The target was the molybdopterin synthase sulfur carrier subunit from Actinomycetes.

Target sequence: MTRVSDKVTIQVRYFAGARAAAGIQEENIALPAGATVADAARAVSERHGEKLSGVLTACSFLLDGIAVRSPATRLSDGTQLDVLPPFAGG

Starting nanobody sequence: ELQLVESGGGLVQAGGSLTVSCAASGFTVSEYIMHWSRQAPGKERELVATINPLGMILYADTVKGRFTISRDNAKNTLYLQMNSLKPEDTAMYYCARRIDPYTGELYWGQGTQVTVSG

Structure prediction before any mutation:
Amino acid sequence: MTRVSDKVTIQVRYFAGARAAAGIQEENIALPAGATVADAARAVSERHGEKLSGVLTACSFLLDGIAVRSPATRLSDGTQLDVLPPFAGG
Amino acid sequence: ELQLVESGGGLVQAGGSLTVSCAASGFTVSEYIMHWSRQAPGKERELVATINPLGMILYADTVKGRFTISRDNAKNTLYLQMNSLKPEDTAMYYCARRIDPYTGELYWGQGTQVTVSG
């Protein structure tokens, strides 16, 4: 019985140019348990195409407000991932 | 204190290869968005390649397929391997780091000159 532990769901929020590239302000994505920030970045790139993936290279990622410094950072269920391009608010 | 020191520039013939390096101190290279940019005489500084902490890489169209950005975390050093060099690749090459997650402000190195003859 591992249904809850089989997936993690995170809220992804897109700011400024990332929002324009993604075409939405926020969304929930479900990923396998044990997924990392790199997995989340890959998932949103695949979902939203090259417009977003190009922008992501220049974006900072904040996980519950903490800057992500490693692609291997693990995701927890209910965690918020902010996608911040440079010059926030722009 | 934060420092970026580029090296490895020089004179190379067209069609040749050259690798430039950017030794960093005061921070961990893999934890920040890092850039290579270049500036030819009389031209604006141009983004060449970017790598972020997630390992995502973007190249300028003019160098795609010829240049490779990489980093060596043990040496805390960023690299740009340049193959199939052309005279138009002649420029001062700069390493840069994103200062913080919120702005586009960059901390720049001093640059290393690459000159492609022929």

All structures and binding effects here are computed estimates that would need to be confirmed by experiment.

## Mutant 1: Y32R

Predicted affinity after Y32R was sharply reduced, so the starting nanobody remained the baseline, the design to beat. Y32, in the binder's CDR1 loop, had only grazed target R69, yet the mutant could not be confidently placed. Bringing two positive charges together may have caused repulsion.

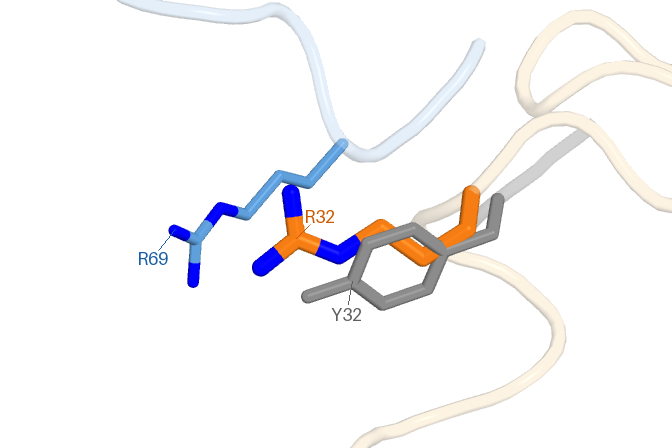
Y32R beside target R69, with the old side chain gray, the new one orange and the target residue blue. Only one of the repeated predictions is pictured each time, with dashes for its possible hydrogen bonds; the text goes by what most predictions agree on, which may be fewer bonds.

## Mutant 2: P53R

With P53R, engagement with the target was predicted to be severely impaired. The CDR2 proline had rested against target R69, and no reliable complex emerged with arginine, whose length and charge were both plausible liabilities.

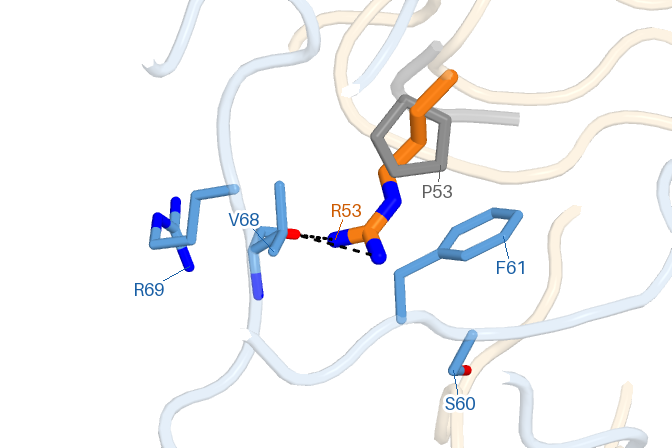
P53R with target S60, F61, V68 and R69.

## Mutant 3: Y32W, P101A, Y102L

The computed effect of Y32W, P101A and Y102L on binding was detrimental. In CDR3, P101 and Y102 had covered target L62, with Y102 also reaching L84, and their backbones had hydrogen-bonded to target S60 and F87, respectively. Smaller side chains may have covered these leucines poorly, but the pose was uncertain and Y32W could have contributed.

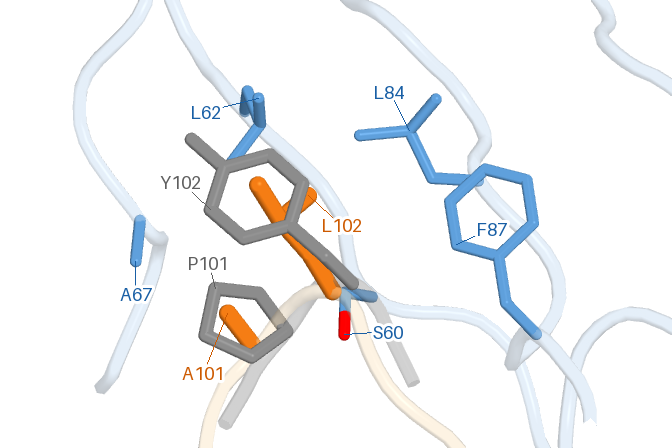
Y102L and P101A near target S60, L62, L84 and F87.

## Mutant 4: D100T

In a word, the prediction for D100T was better, and by a wide margin, making this the new baseline. Neither residue at this CDR3 position touched the target consistently. Elsewhere, binder N52 gained a hydrogen bond to the backbone of target T57, and binder M56 settled against that threonine. Removing the charge may have helped indirectly, perhaps by changing the loop's preferred shape.

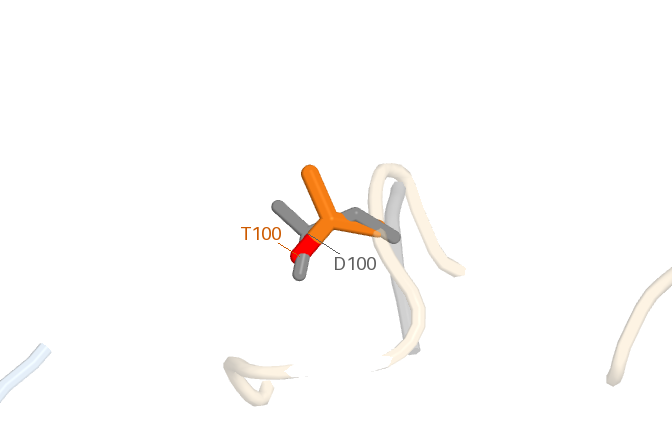
D100T, with no target residue close enough to be drawn.

## Mutant 5: Y32W, R98W, Y102L

Modelled binding after Y32W, R98W and Y102L moved steeply downward from the baseline. There, binder Y32 had hydrogen-bonded to target R69, while R98 and Y102 had bonded to the target backbone at A58 and F87. Tryptophan lacks arginine's flexible reach and multiple hydrogen-bond donors, but the mutant had no dependable pose, and no single mutation could be blamed.

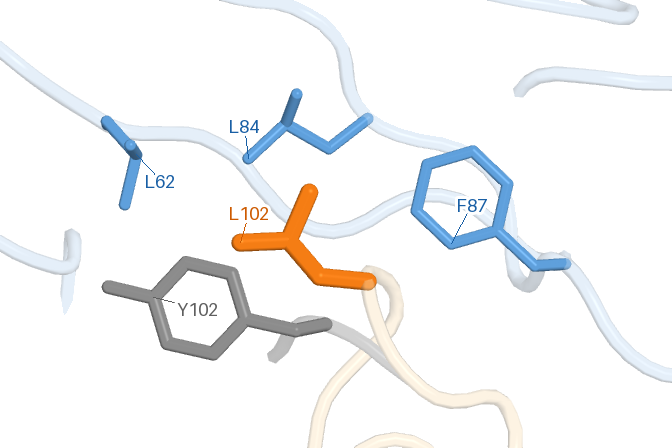
Y102L with target L62, L84 and F87.

## Mutant 6: P53V

My read on P53V was a predicted gain in affinity, and it joined D100T in the baseline. Valine kept proline's contact with target R69 and added S70. Binder I33 picked up target C59, although N52 lost its bond to target T57. A compact, branched side chain seemed to suit the available space.

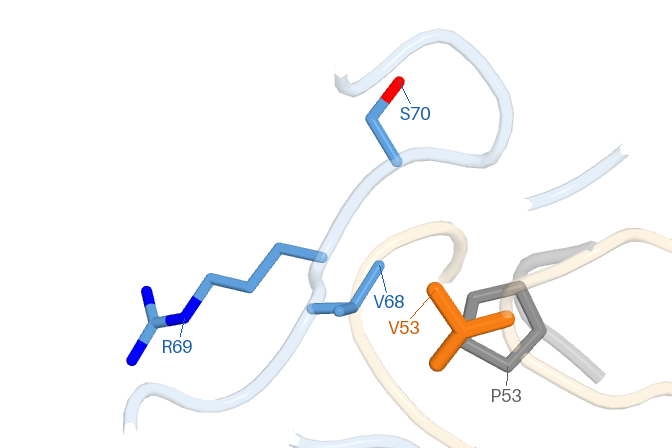
P53V beside target V68, R69 and S70.

## Mutant 7: E31W, L54F, L58Q

Predicted affinity after E31W, L54F and L58Q was greatly reduced. In CDR2, F54 kept leucine's contacts with target V37, F61 and P71 and added A38 and A41, while Q58 still met target T57. In CDR1, W31 lay against target R69 but could not form glutamate's salt bridge. That loss may have mattered, though the mutations were not separated. Broader contact did not guarantee a better design.

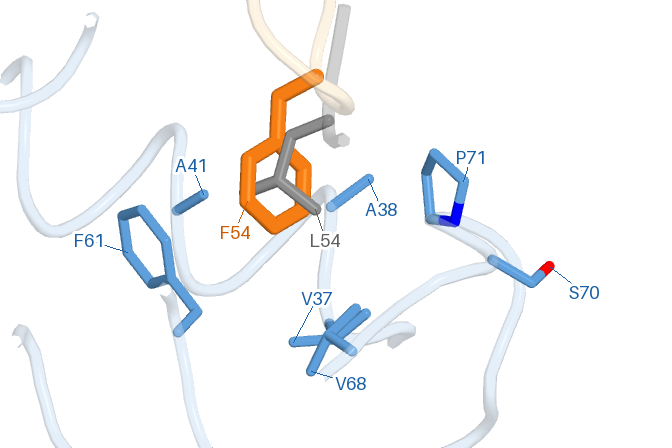
L54F among target V37, A38, A41, F61 and P71.

## Mutant 8: N52S

Once the binder took on N52S, its engagement was expected to be badly impaired. This CDR2 asparagine had hydrogen-bonded to the backbone of target L56 and leaned on T57. Serine lost the bond and scarcely reached T57, while binder I33 slipped off target C59. The shorter side chain probably could not span the gap.

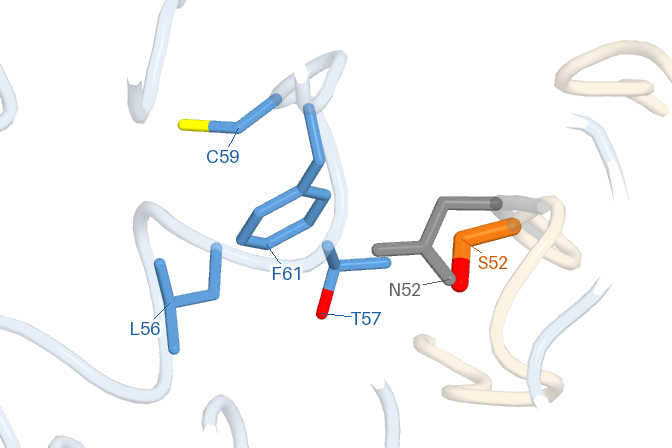
N52S with target L56, T57, C59 and F61.

## Mutant 9: I33M, N52S, L54K

The modelled effect of I33M, N52S and L54K was strongly detrimental, leaving no trustworthy pose. N52S had already been costly alone. Lysine may have added a penalty by bringing charge to the target's hydrophobic V37, F61 and P71, while methionine's part remained unclear.

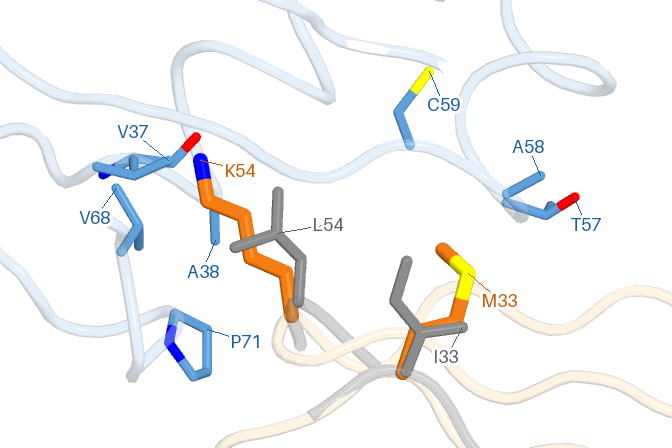
I33M and L54K laid onto the earlier design's pose, near target V37, C59 and P71.

## Mutant 10: I33Y

Summed up briefly, I33Y was predicted to be much worse. This CDR1 position traded contact with target C59 for A58, and binder R98 gained a hydrogen bond to target S60. These shifts did not explain so large a drop, though the ring may have been too bulky.

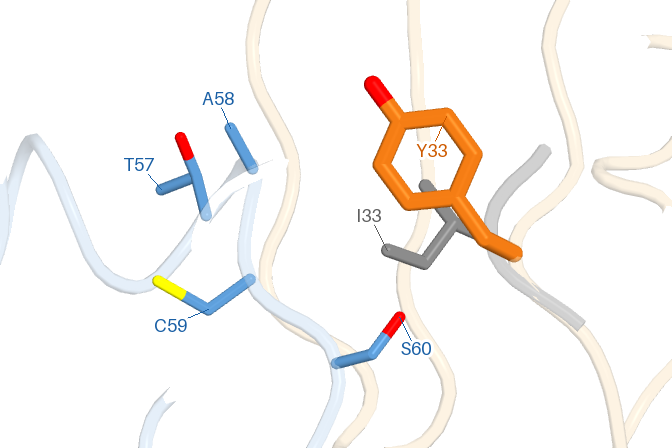
I33Y beside target T57, A58, C59 and S60.

## Mutant 11: I33W, L58V, G104R

After I33W, L58V and G104R, computed binding fell far below the baseline. Binder W33 left target C59 and hydrogen-bonded to the backbone of T57, which binder V58 still touched. In CDR3, R104 met target P86 and A88 and formed a backbone bond with F87. The contacts offered no clear explanation, but the result echoed the earlier aromatic at binder position 33.

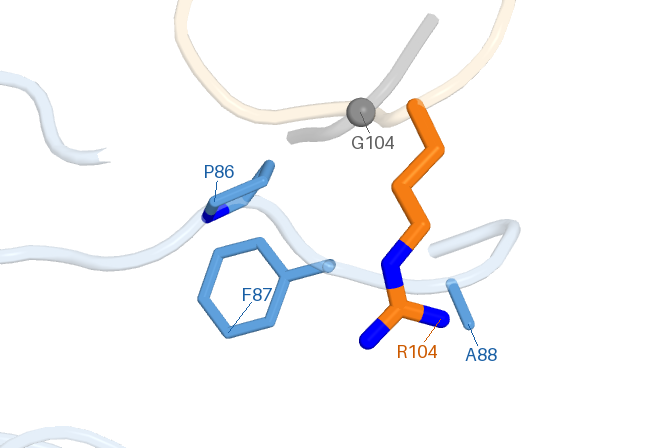
G104R with target P86, F87 and A88.

## Mutant 12: V53I

I read V53I as a predicted loss in affinity. Isoleucine kept target R69 but touched V68 in place of S70. Since it is only one carbon larger than valine, the fit here appeared tight.

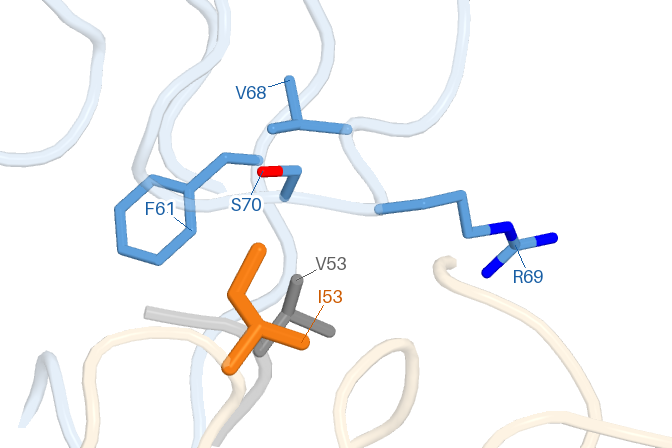
V53I near target F61, V68, R69 and S70.

## Mutant 13: V53W

Expected affinity after V53W was drastically reduced. Where valine had nestled against target R69 and S70, tryptophan gave no convincing arrangement. Together with arginine and isoleucine, it suggested a size limit near that of valine.

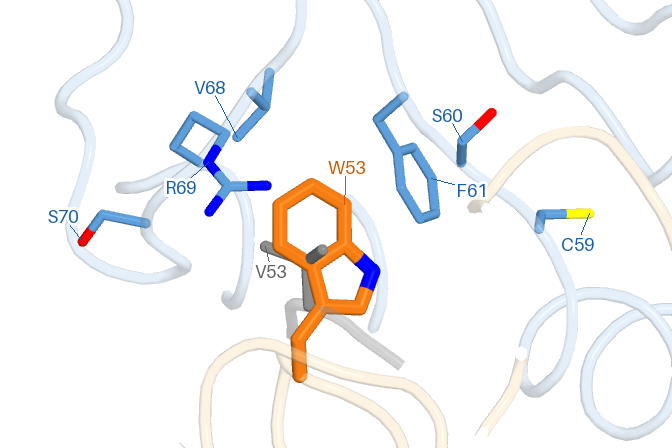
V53W among target F61, V68, R69 and S70.

## Mutant 14: N52P

With N52P, the binder's hold on the target was predicted to be greatly impaired, and its placement became uncertain. Proline cannot donate asparagine's hydrogen bond to the backbone of target L56, and it may also have distorted CDR2. Like serine, it pointed to the value of the amide.

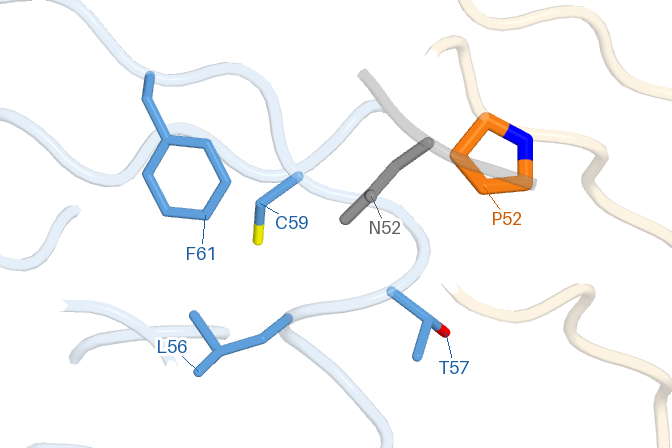
N52P beside target L56, T57, C59 and F61.

## Mutant 15: L54W, M56K, R98M

The computed effect of L54W, M56K and R98M was highly detrimental, with no reliable complex. The mutations added bulk by target V37 and F61, put charge by target L56, and removed the group that had bonded to target A58. Any of these could have been responsible.

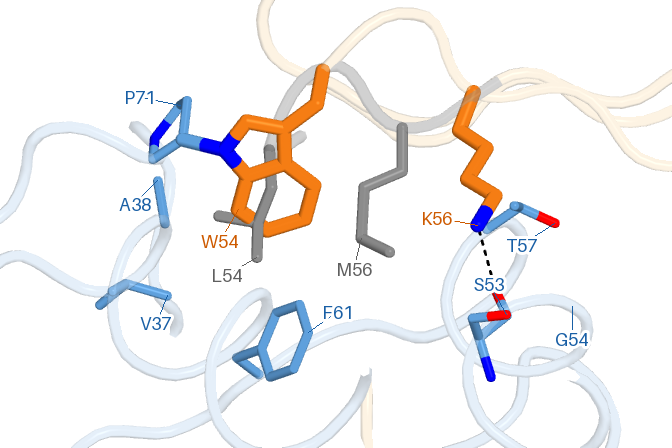
L54W and M56K near target V37, T57, F61 and P71.

## Mutant 16: M56L

The one-word prediction for M56L was worse. Both side chains at this CDR2 position lay against target L56 and T57, so the contacts left the difference unexplained. Unbranched, flexible methionine may have followed the surface more closely.

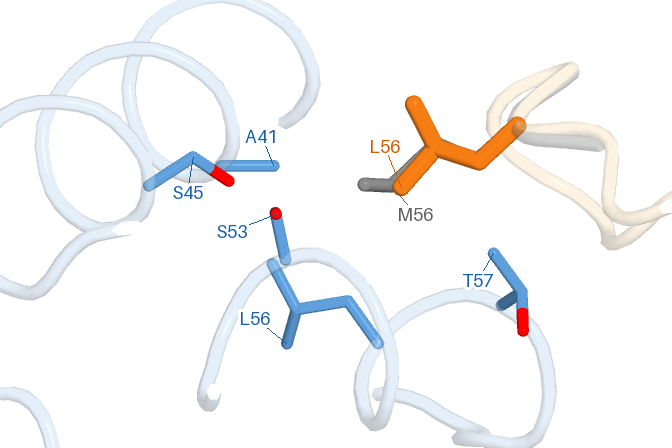
Binder M56L with target A41, S45, S53, L56 and T57.

## Mutant 17: I33V, G55N, L58S

Modelled binding after I33V, G55N and L58S moved upward, and all three entered the baseline. Binder S58 kept leucine's contact with target T57 and added a hydrogen bond to it. V33 only brushed target A58, C59 and S60, and N55 grazed target P71. Binder R98 gained a bond to the backbone of target L84, while P101 and Y102 lost their bonds to target S60 and F87. Giving threonine a polar partner may have helped, but no mutant isolated that change.

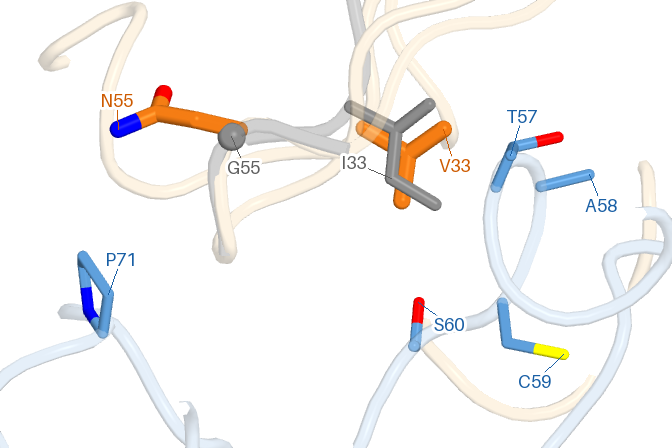
I33V and G55N with target A58, C59, S60 and P71.

## Mutant 18: L54K, S58E, Y102L

My read on L54K, S58E and Y102L was a large predicted loss in affinity, and the baseline stood. No credible pose emerged. Possible causes were charge against the target's V37, F61 and P71 patch, loss of serine's bond to target T57, and poorer coverage of target L62 and L84.

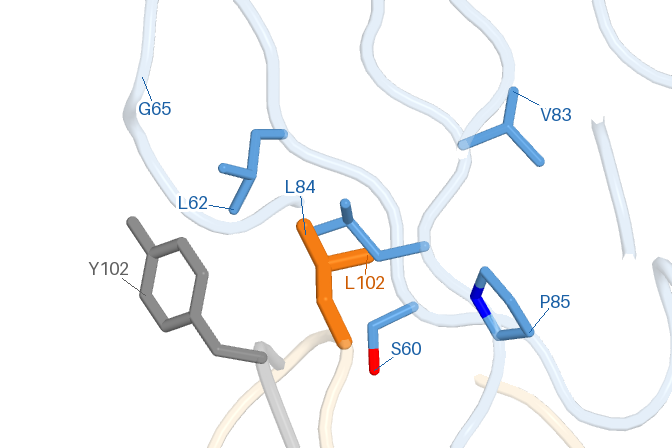
Y102L laid onto the earlier design's pose, near target L62, L84 and P85.

## What the predictions favored

The best design overall was mutant 17, which carried I33V, P53V, G55N, L58S and D100T. It ranked far above the start, and its interface was predicted with confidence.

Final sequence: ELQLVESGGGLVQAGGSLTVSCAASGFTVSEYVMHWSRQAPGKERELVATINVLNMISYADTVKGRFTISRDNAKNTLYLQMNSLKPEDTAMYYCARRITPYTGELYWGQGTQVTVSG

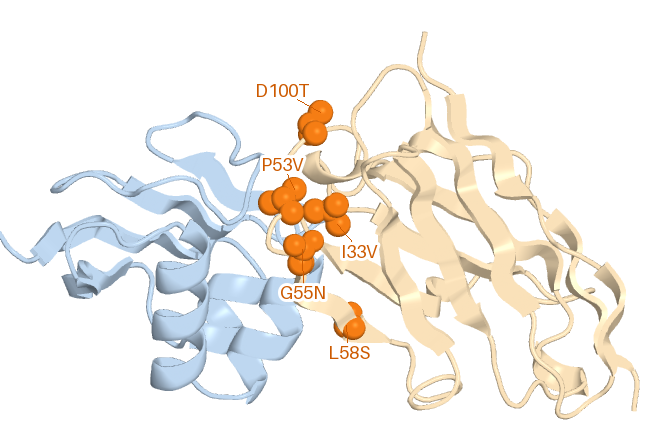
The final complex, with the target pale blue, the binder pale orange and side chains that differ from the start as orange spheres.

CDR2 and CDR3 carried most of the modelled interface. In CDR2, the predictions favored asparagine at 52 to bond with the backbone of target L56, compact valine at 53, finally resting on target V68, and flexible methionine at 56 over target L56 and T57. With support only from combined mutations, they also favored leucine at 54 on the target's V37, F61 and P71 patch, and serine at 58 beside target T57.

In CDR3, threonine was strongly preferred to aspartate at 100, despite making no steady contact. Binder R98 bonded to the target backbone at A58, L84 and P85, while P101 and Y102 covered target L62, with Y102 extending to L84. These three seemed worth keeping, as did CDR1's E31 beside target R69, though none was changed alone.

The predictions argued against arginine at binder position 32, aromatic rings at 33, serine or proline at 52, and side chains larger than valine at 53. Less certainly, they also disfavored positive charge or extra bulk at 54.